# Tuning a minibinder against a helix-turn-helix regulator

A phenylalanine sits in a loop between two target helices, with its ring available for packing and its backbone open to a hydrogen bond. It marks the middle of this site on a helix-turn-helix transcriptional regulator from Alphaproteobacteria.

Target sequence, possibly one domain of the protein: MNNMITIPKAEYDRLIEAREDLDDIVAARRALDLDEESFPADMAHRMVQGESPLAVFRAYRNLSQSELSRTSGVNRVQIIEIEKGRKAGSIETLKKLAGALGVTIDDLV

Starting binder, 75 residues in three helices: MRRARRLLRRAELLLQRIRRRIGNGALVSYARDFVRELESDIDAGRIDDASLERFQREMREAERIYLRALERLRQ

The two are predicted to dock like this:
């Protein structure tokens, strides 16, 4: 703590903003190094076009609704209703489905 | 080359925004693959005017996907 300097507030604010942008870029570069599962680009397109994330990930894992029901412990009718957009699913329900599919709750919403 | 590097920086920022604000693995994977493809072509010297135009169109599509996904979560 031997040196203190004075800079204009506008320059200070600009430096802070630049640091935040740099932090985001560094985080992106680190994310590129993580060994995270890759998914076909088609899945992203299907979801933003309105297809249920649950249906998209279930199909990707090659599970029928009945198989997912068995593996997750979630009632098959609930799975159907969530996939049709008629129910949101409780957090507890989504945790069970995510666990059975090997994904996260964020993947299913 | 300078324009391609600037586009890569935009794609990296988009990837981080999708990771932080959306979290959906399929969307994260989509953005990650775009960054990797663009960087690979830059490093291999495969960028010309036609390929850069293609990547710019794909970048705009990725940004639209992000905005639609963000809109879905805010509802």
């Amino acid at each position: 703590m031997n040196n203190m300097i004075t800079i204009p507030k506008a320059e200070y604010d600009r430096l802070i903003e630049a640091r935040e942008d740099l932090d985001d870029i560094v985080a992106a570069r680190r994310a590129l190094d993580l060994d995270e599962e890759s998914f076909p680009a088609d899945m992203a397109h299907r979801m933003v076009q309105g297809e249920s994330p649950l249906a998209v990930f279930r199909a990707y894992r090659n599970l029928s609704q009945s198989e997912l029901s068995r593996t997750s412990g979630v009632n098959r009718v609930q799975i159907i209703e969530i996939e049709k957009g008629r129910k949101a699913g409780s957090i507890e329900t989504l945790k069970k489905l995510a666990g059975a599919l090997g994904v996260t709750i964020d993947d299913l919403v | 080359m300078r324009r391609a590097r600037r586009l890569l920086r935009r794609a990296e920022l988009l990837l981080q925004r999708i990771r932080r604000r959306i979290g959906n693995g399929a969307l994260v994977s989509y953005a990650r693959d775009f960054v990797r493809e663009l960087e690979s072509d830059i490093d291999a010297g495969r960028i010309d005017d036609a390929s850069l135009e293609r990547f710019q169109r794909e970048m705009r599509e990725a940004e639209r996907i992000y905005l639609r996904a963000l809109e879905r979560l805010r509802q």

All structures and binding outcomes here come from computed models of the complex, and none is measured. Each variant is made from the parent, meaning the best design so far, and compared with it.

## The edges of the central loop

The first variant is R36L+E61R. Binder Arg36, on helix 2, hydrogen bonds to the backbone of target Leu32, while Glu61, on helix 3, grazes target His45. Assuming the binder acquires both swaps, the complex is predicted to be far less stable, and the parent stays. The variant has no reliable placement, so its contacts cannot be read. Leucine's side chain cannot supply that hydrogen bond, but either swap could be responsible.

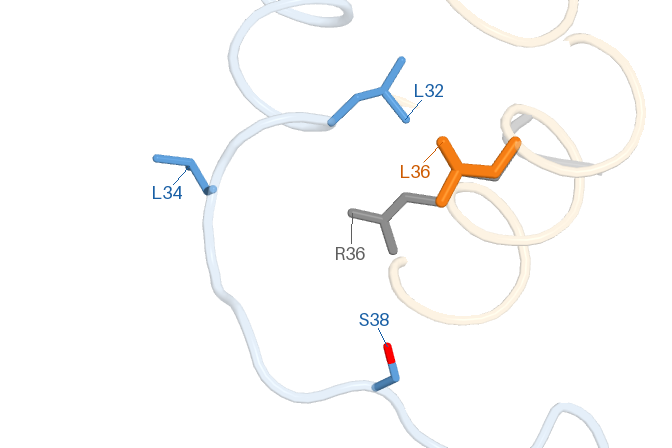
R36L, with the variant laid onto the parent's pose, shows the old side chain in gray, the new one in orange and target Leu32, Leu34 and Ser38 in blue. These views use one predicted model apiece and draw its polar contacts as dashes; a bond that most other predictions lack is treated as absent in the text.

## Helix 1 and the loop after it

E12R reverses the charge of a helix 1 glutamate that lies against target Arg29 and forms a salt bridge with it. All told, this variant is predicted to bind more weakly, and it is dropped. Arg12 finds no lasting partner, binder Arg9 and Leu13 lose target Ile25, and binder Leu15 lets go of target Leu32. Repulsion between the facing arginines probably loosens this stretch of helix.

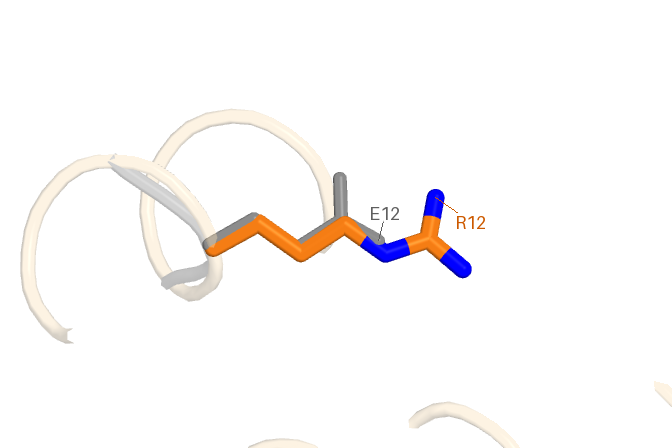
E12R is shown with the old binder laid onto the new pose and no target residue near enough to draw.

R9E+L13I changes two helix 1 residues that both rest against target Ile25. In this variant the modelled interaction is strengthened, and it becomes the parent. Glu9 still meets Ile25, while Ile13 spreads across target Asp21, Asp24 and Ile25. Binder Arg36 also gains packing with target Leu32. Isoleucine may fit this surface better, or the charge reversal may help, but the pair does not separate the two.

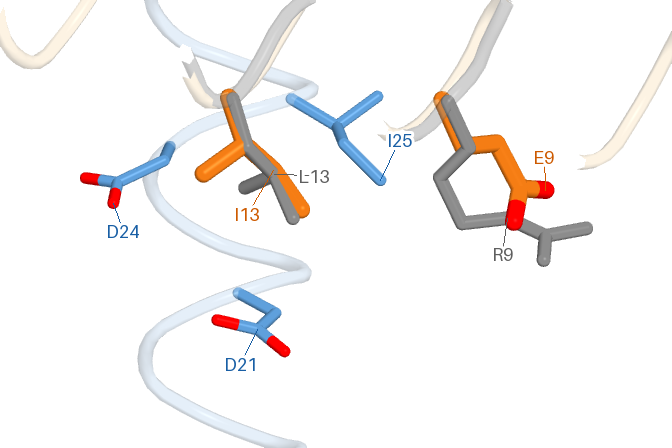
L13I and R9E appear beside target Asp21, Asp24 and Ile25.

G23K adds a side chain in the binder loop after helix 1, where glycine only brushes target Asp106 and Asp107. With this swap, the complex is expected to be more stable, so Lys23 is carried forward. It lies against Asp106, although binder Arg36 gives up its packing with target Leu32. The added surface and a positive charge near acidic residues plausibly help, even though no salt bridge is modelled.

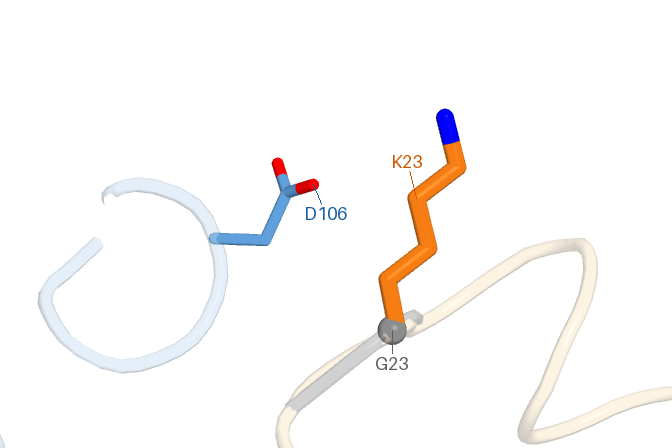
G23K is drawn with target Asp106.

I13F puts a ring where binder Ile13 meets target Asp21, Asp24 and Ile25. Overall, computed binding is weaker, and isoleucine stays. Phe13 reaches the same residues, but binder Glu12 loses its packing with target Ile25 and Arg29, and binder Arg17 loses its salt bridge to target Asp21. The ring is probably bulky enough to hold its neighbors away from the target.

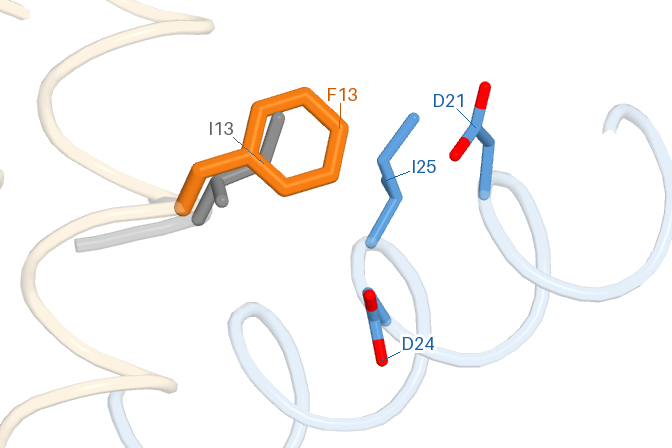
I13F faces target Asp21, Asp24 and Ile25.

## The central loop and its flanking helices

I65V trims a helix 3 residue that contacts target His45 and Val48. The predicted interaction is essentially preserved, and the parent is unchanged. Val65 keeps Val48 but no longer reaches His45, which suggests that this histidine contact contributes little.

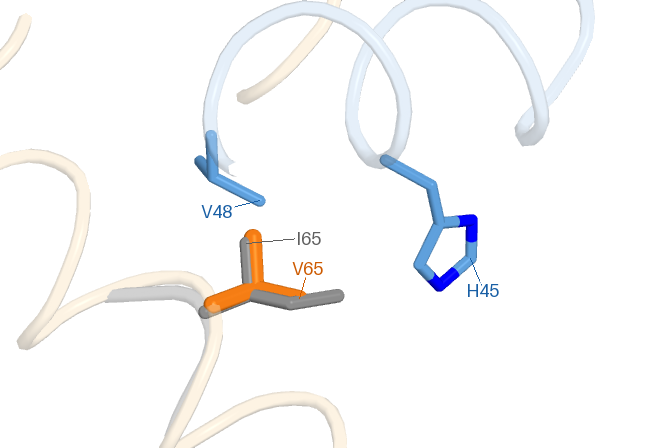
I65V is shown next to target His45 and Val48.

R32F+E39Q removes two charges from helix 2. Binder Arg32 leans on target Leu32, forms a salt bridge with target Glu36 and hydrogen bonds to the backbone of target Glu37. Binder Glu39 pairs with target Arg29. If the binder takes both swaps, the complex is predicted to be less stable, so neither is kept.

Phe32 sits against target Ala31 and Leu32, Gln39 has no persistent contact, and binder Arg19 loses its salt bridge to target Glu36. Binder Asp33 gains a hydrogen bond to target Ser38, and binder Arg36 regains packing with target Leu32. These gains apparently fall short of replacing the lost polar contacts.

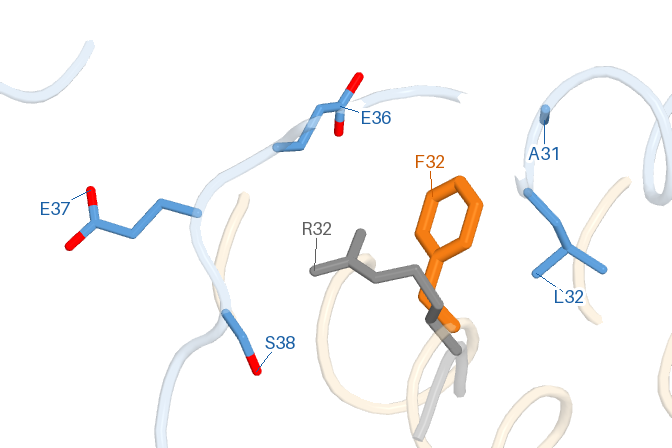
R32F appears with target Ala31, Leu32, Glu36, Glu37 and Ser38.

E61D shortens the helix 3 glutamate that skims target His45. On balance, the variant is expected to bind about as well as the parent, which stays. Asp61 makes no consistent contact, and there was probably little to lose at this peripheral position.

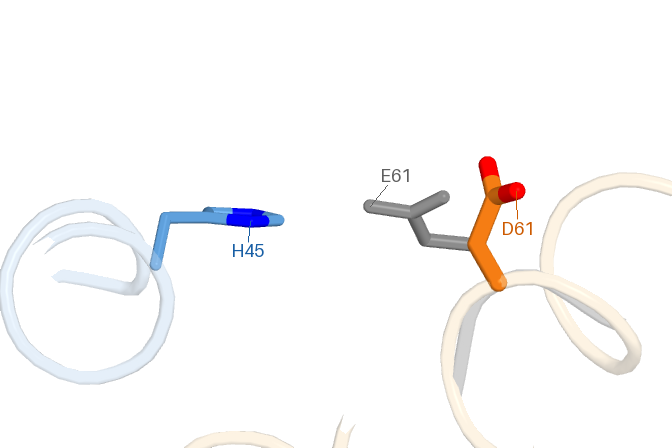
E61D is drawn with target His45.

Q16Y+S29V alters binder Gln16, which lies along target Asp24 and Ala27, and binder Ser29, which nestles against target Ser38 and Phe39 and hydrogen bonds to the Phe39 backbone. In this variant the predicted interaction is greatly weakened, and the pair is discarded. No dependable binding arrangement emerges. Valine lacks serine's hydroxyl and tyrosine may crowd the target helix, but their effects cannot be separated here.

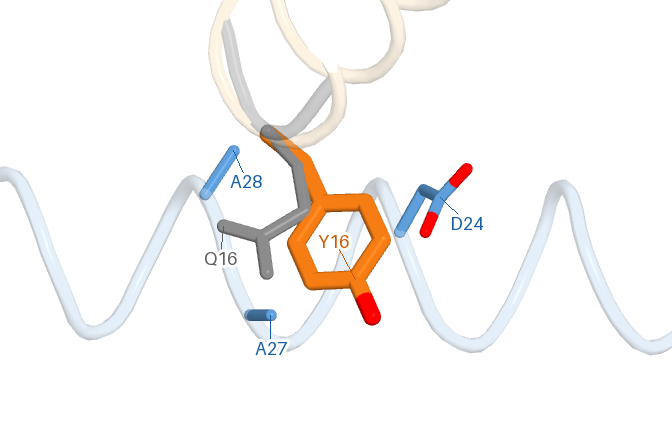
Q16Y, with the variant laid onto the parent's pose, is shown by target Asp24, Ala27 and Ala28.

Q16P+R32L changes the same glutamine, opposite target Asp24 and Ala27, along with the binder arginine that engages target Leu32, Glu36 and Glu37. Given both swaps, the complex is expected to be much less stable, and the parent stands. Again the binder's position is too uncertain to interpret. Proline could distort helix 1, and leucine cannot make arginine's polar contacts, so both are suspects.

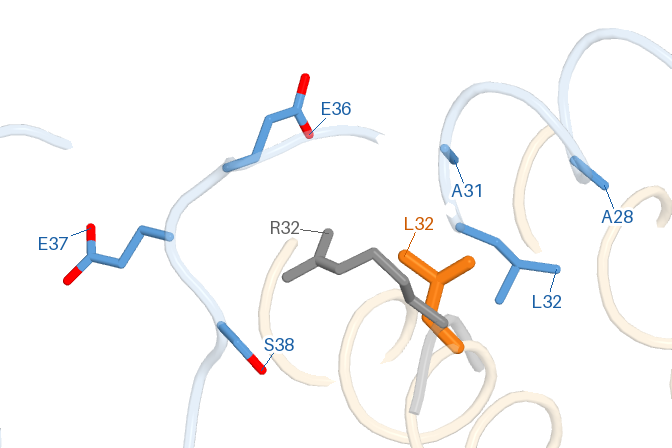
R32L is drawn among target Ala28, Ala31, Leu32, Glu36, Glu37 and Ser38.

## Positions facing Ile25, Arg29 and Val48 of the target

L8F enlarges a helix 1 leucine that has only glancing contact with target Arg29. All told, predicted binding is about the same, and the swap is not adopted. Phe8 finds no stable contact, and binder Leu15 loses target Ala28. Position 8 probably lies too far out for a ring to add useful surface.

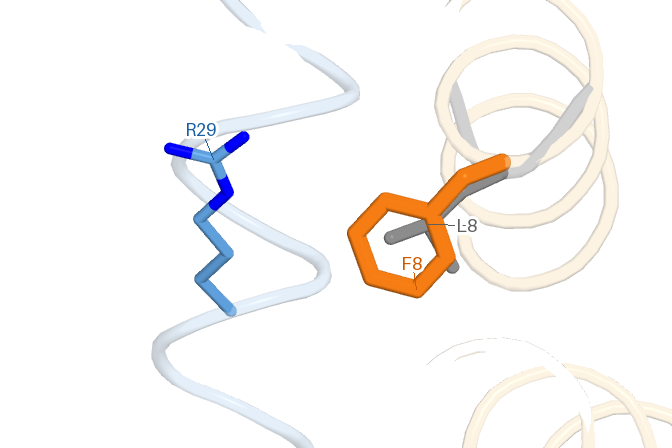
L8F appears with target Arg29.

I65F places a ring where binder Ile65 meets target His45 and Val48. Here the modelled interaction is weakened, so Ile65 remains. Phe65 touches the same residues, and the contacts alone do not explain the drop. Since valine is tolerated, a limit on size or shape is a reasonable guess.

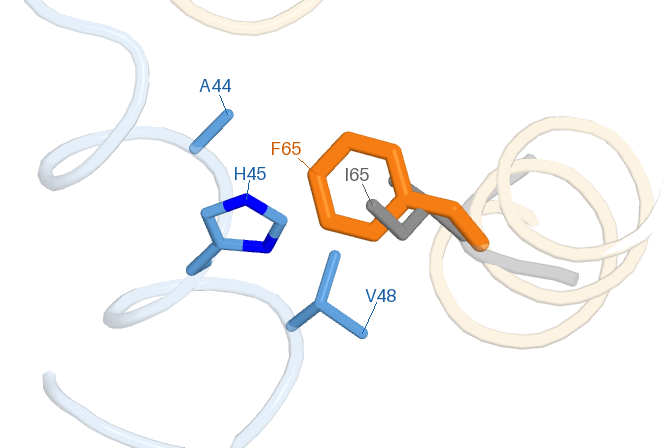
I65F is shown against target Ala44, His45 and Val48.

E9R+R36A restores the original arginine at binder position 9, beside target Ile25, and cuts back the arginine that hydrogen bonds to the target Leu32 backbone. Assuming the binder acquires this pair, the complex is computed to be less stable, and the parent is retained. Arg9 still contacts Ile25, while Ala36 hardly reaches Leu32. The missing hydrogen bond is a plausible cause, though the charge at position 9 may matter too.

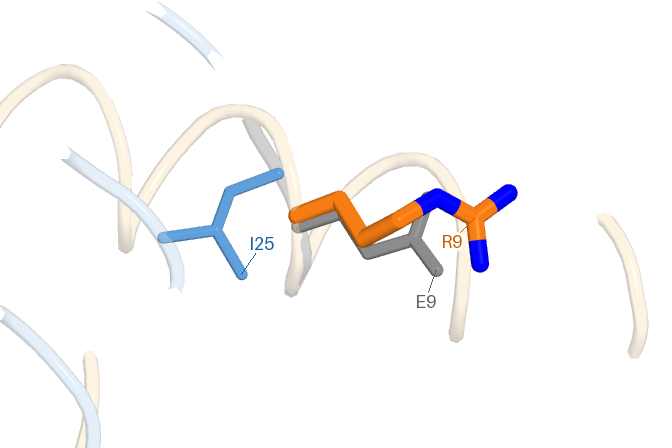
E9R sits beside target Ile25.

D33E+R68M lengthens a helix 2 aspartate at the fringe of target Ser38 and Phe39, and replaces a helix 3 arginine resting on target Val48. Taken together, the swaps leave predicted binding about level and are not carried forward. Glu33 hydrogen bonds to Ser38, and Met68 maintains the Val48 contact. The new bond may gain little over hydrogen bonding to water.

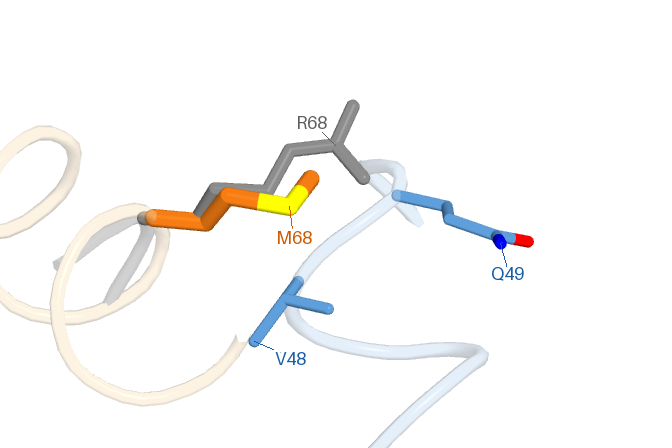
R68M is drawn with target Val48 and Gln49.

R68F changes only that binder arginine over target Val48. The modelled interaction is roughly preserved, and the parent keeps Arg68. Phe68 also covers Val48, although binder Ala26 loses target Met47 and binder Ile65 loses target His45. Arginine, methionine and phenylalanine all offer nonpolar surface, which seems to matter more here than charge.

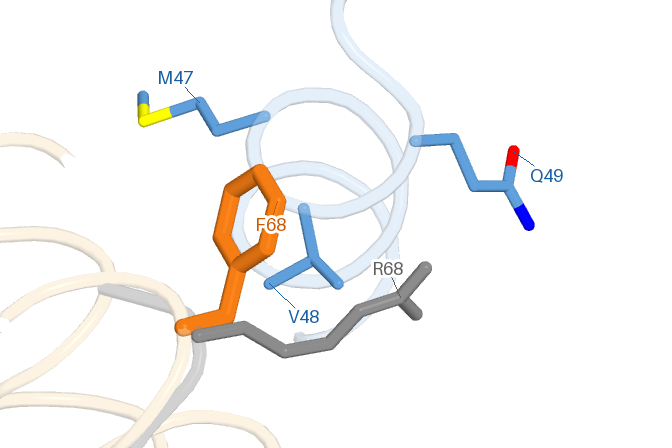
R68F appears with target Met47, Val48 and Gln49.

## Helix 2 and the loop leading into it

S29Q lengthens the binder serine that fits against target Ser38 and Phe39 and bonds to the Phe39 backbone. With this swap, the complex is predicted to be far less stable, and serine stays. Gln29 touches only Ser38. Binder Ala26 loses target Met43 and Met47, and binder Arg19 loses its salt bridge to target Glu36. Glutamine is polar but probably too long to take serine's place, so it may lift the nearby interface. A need for a small hydroxyl side chain would also fit the earlier variant containing Val29.

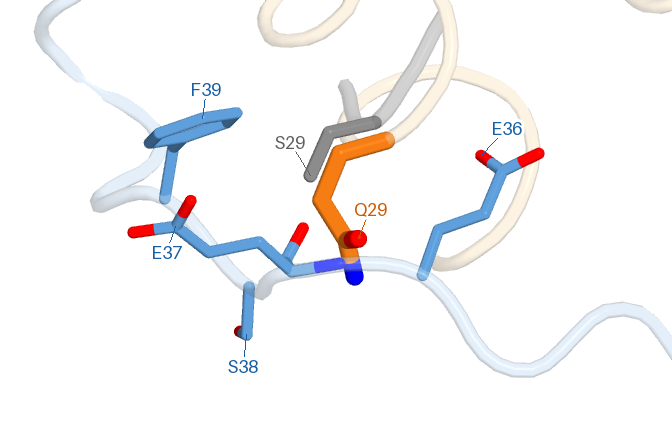
S29Q is shown along target Glu36, Glu37, Ser38 and Phe39.

N24W replaces a binder loop asparagine that contacts target Asp107 and hydrogen bonds to its backbone. Overall, the variant is expected to bind much more weakly, and it is set aside. Trp24 lies against target Met47 instead, while binder Ala26 loses Met47 and binder Leu27 loses target Ala44. The large ring appears both to sacrifice the hydrogen bond and to displace existing packing at the start of helix 2.

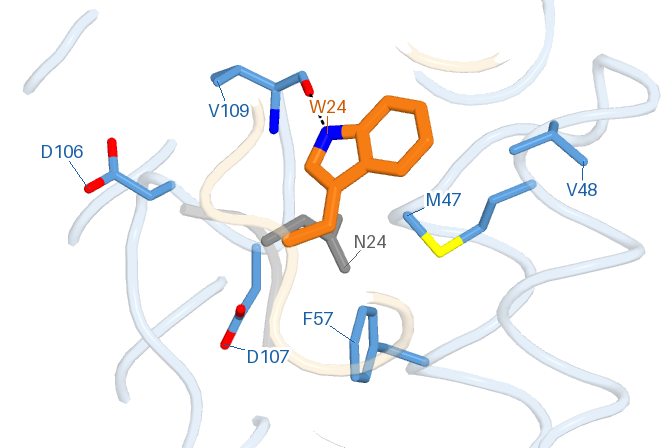
N24W is drawn with target Met47, Val48, Phe57, Asp106, Asp107 and Val109.

V35S+E39Y changes binder Val35, which contacts target Leu32, and binder Glu39, which forms a salt bridge with target Arg29. In this variant the computed interaction is weakened, and the parent stays. Ser35 only grazes Leu32, and Tyr39 has no lasting partner. Binder Gln16, Asn24 and Ala26 pick up target Ala28, Met47 and Phe39 respectively, while binder Arg19 and Ala26 lose target Ala31 and Met47. The lost hydrophobic contact, the lost salt bridge or both probably outweigh those gains.

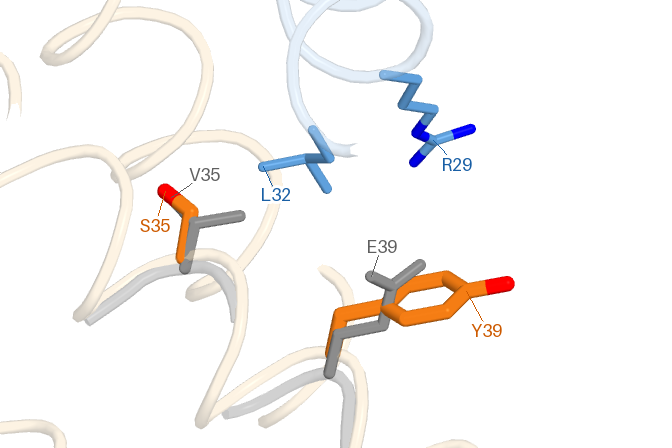
V35S and E39Y appear with target Arg29 and Leu32.

## The whole interface

The best design carries R9E+L13I+G23K. It is predicted to bind better than the starting design, and its interface is modelled with confidence.

Final sequence: MRRARRLLERAEILLQRIRRRIKNGALVSYARDFVRELESDIDAGRIDDASLERFQREMREAERIYLRALERLRQ

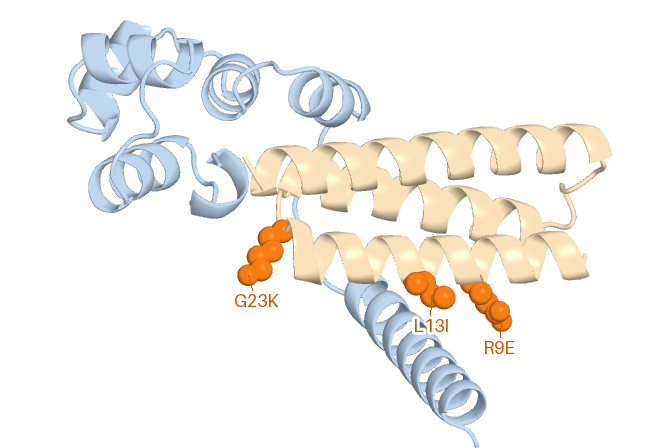
The final complex shows the target in pale blue and the binder in pale orange, with side chains that differ from the start as orange spheres.

The predictions favor a binder that hydrogen bonds to the target's backbone through compact polar side chains. The clearest cases are binder Ser29 at target Phe39 and binder Asn24 at target Asp107, with Ala26 and Leu27 seated between them against target Met43, Ala44 and Met47. Binder Arg32, Val35, Arg36 and Glu39 also look worth keeping, though that evidence comes only from paired swaps.

They also favor complementary charge and moderate size: Glu12 opposite target Arg29, Lys23 beside target Asp106, isoleucine at binder position 13 (introduced together with Glu9), and isoleucine or valine at 65. Binder positions 8 and 68 tolerate other side chains with nonpolar surface, and 33 and 61 accept either acidic residue. Avoid a positive charge at 12, aromatic rings at 13 or 65, and bulkier replacements at 24 or 29 that give up the hydrogen bonds to the target's backbone.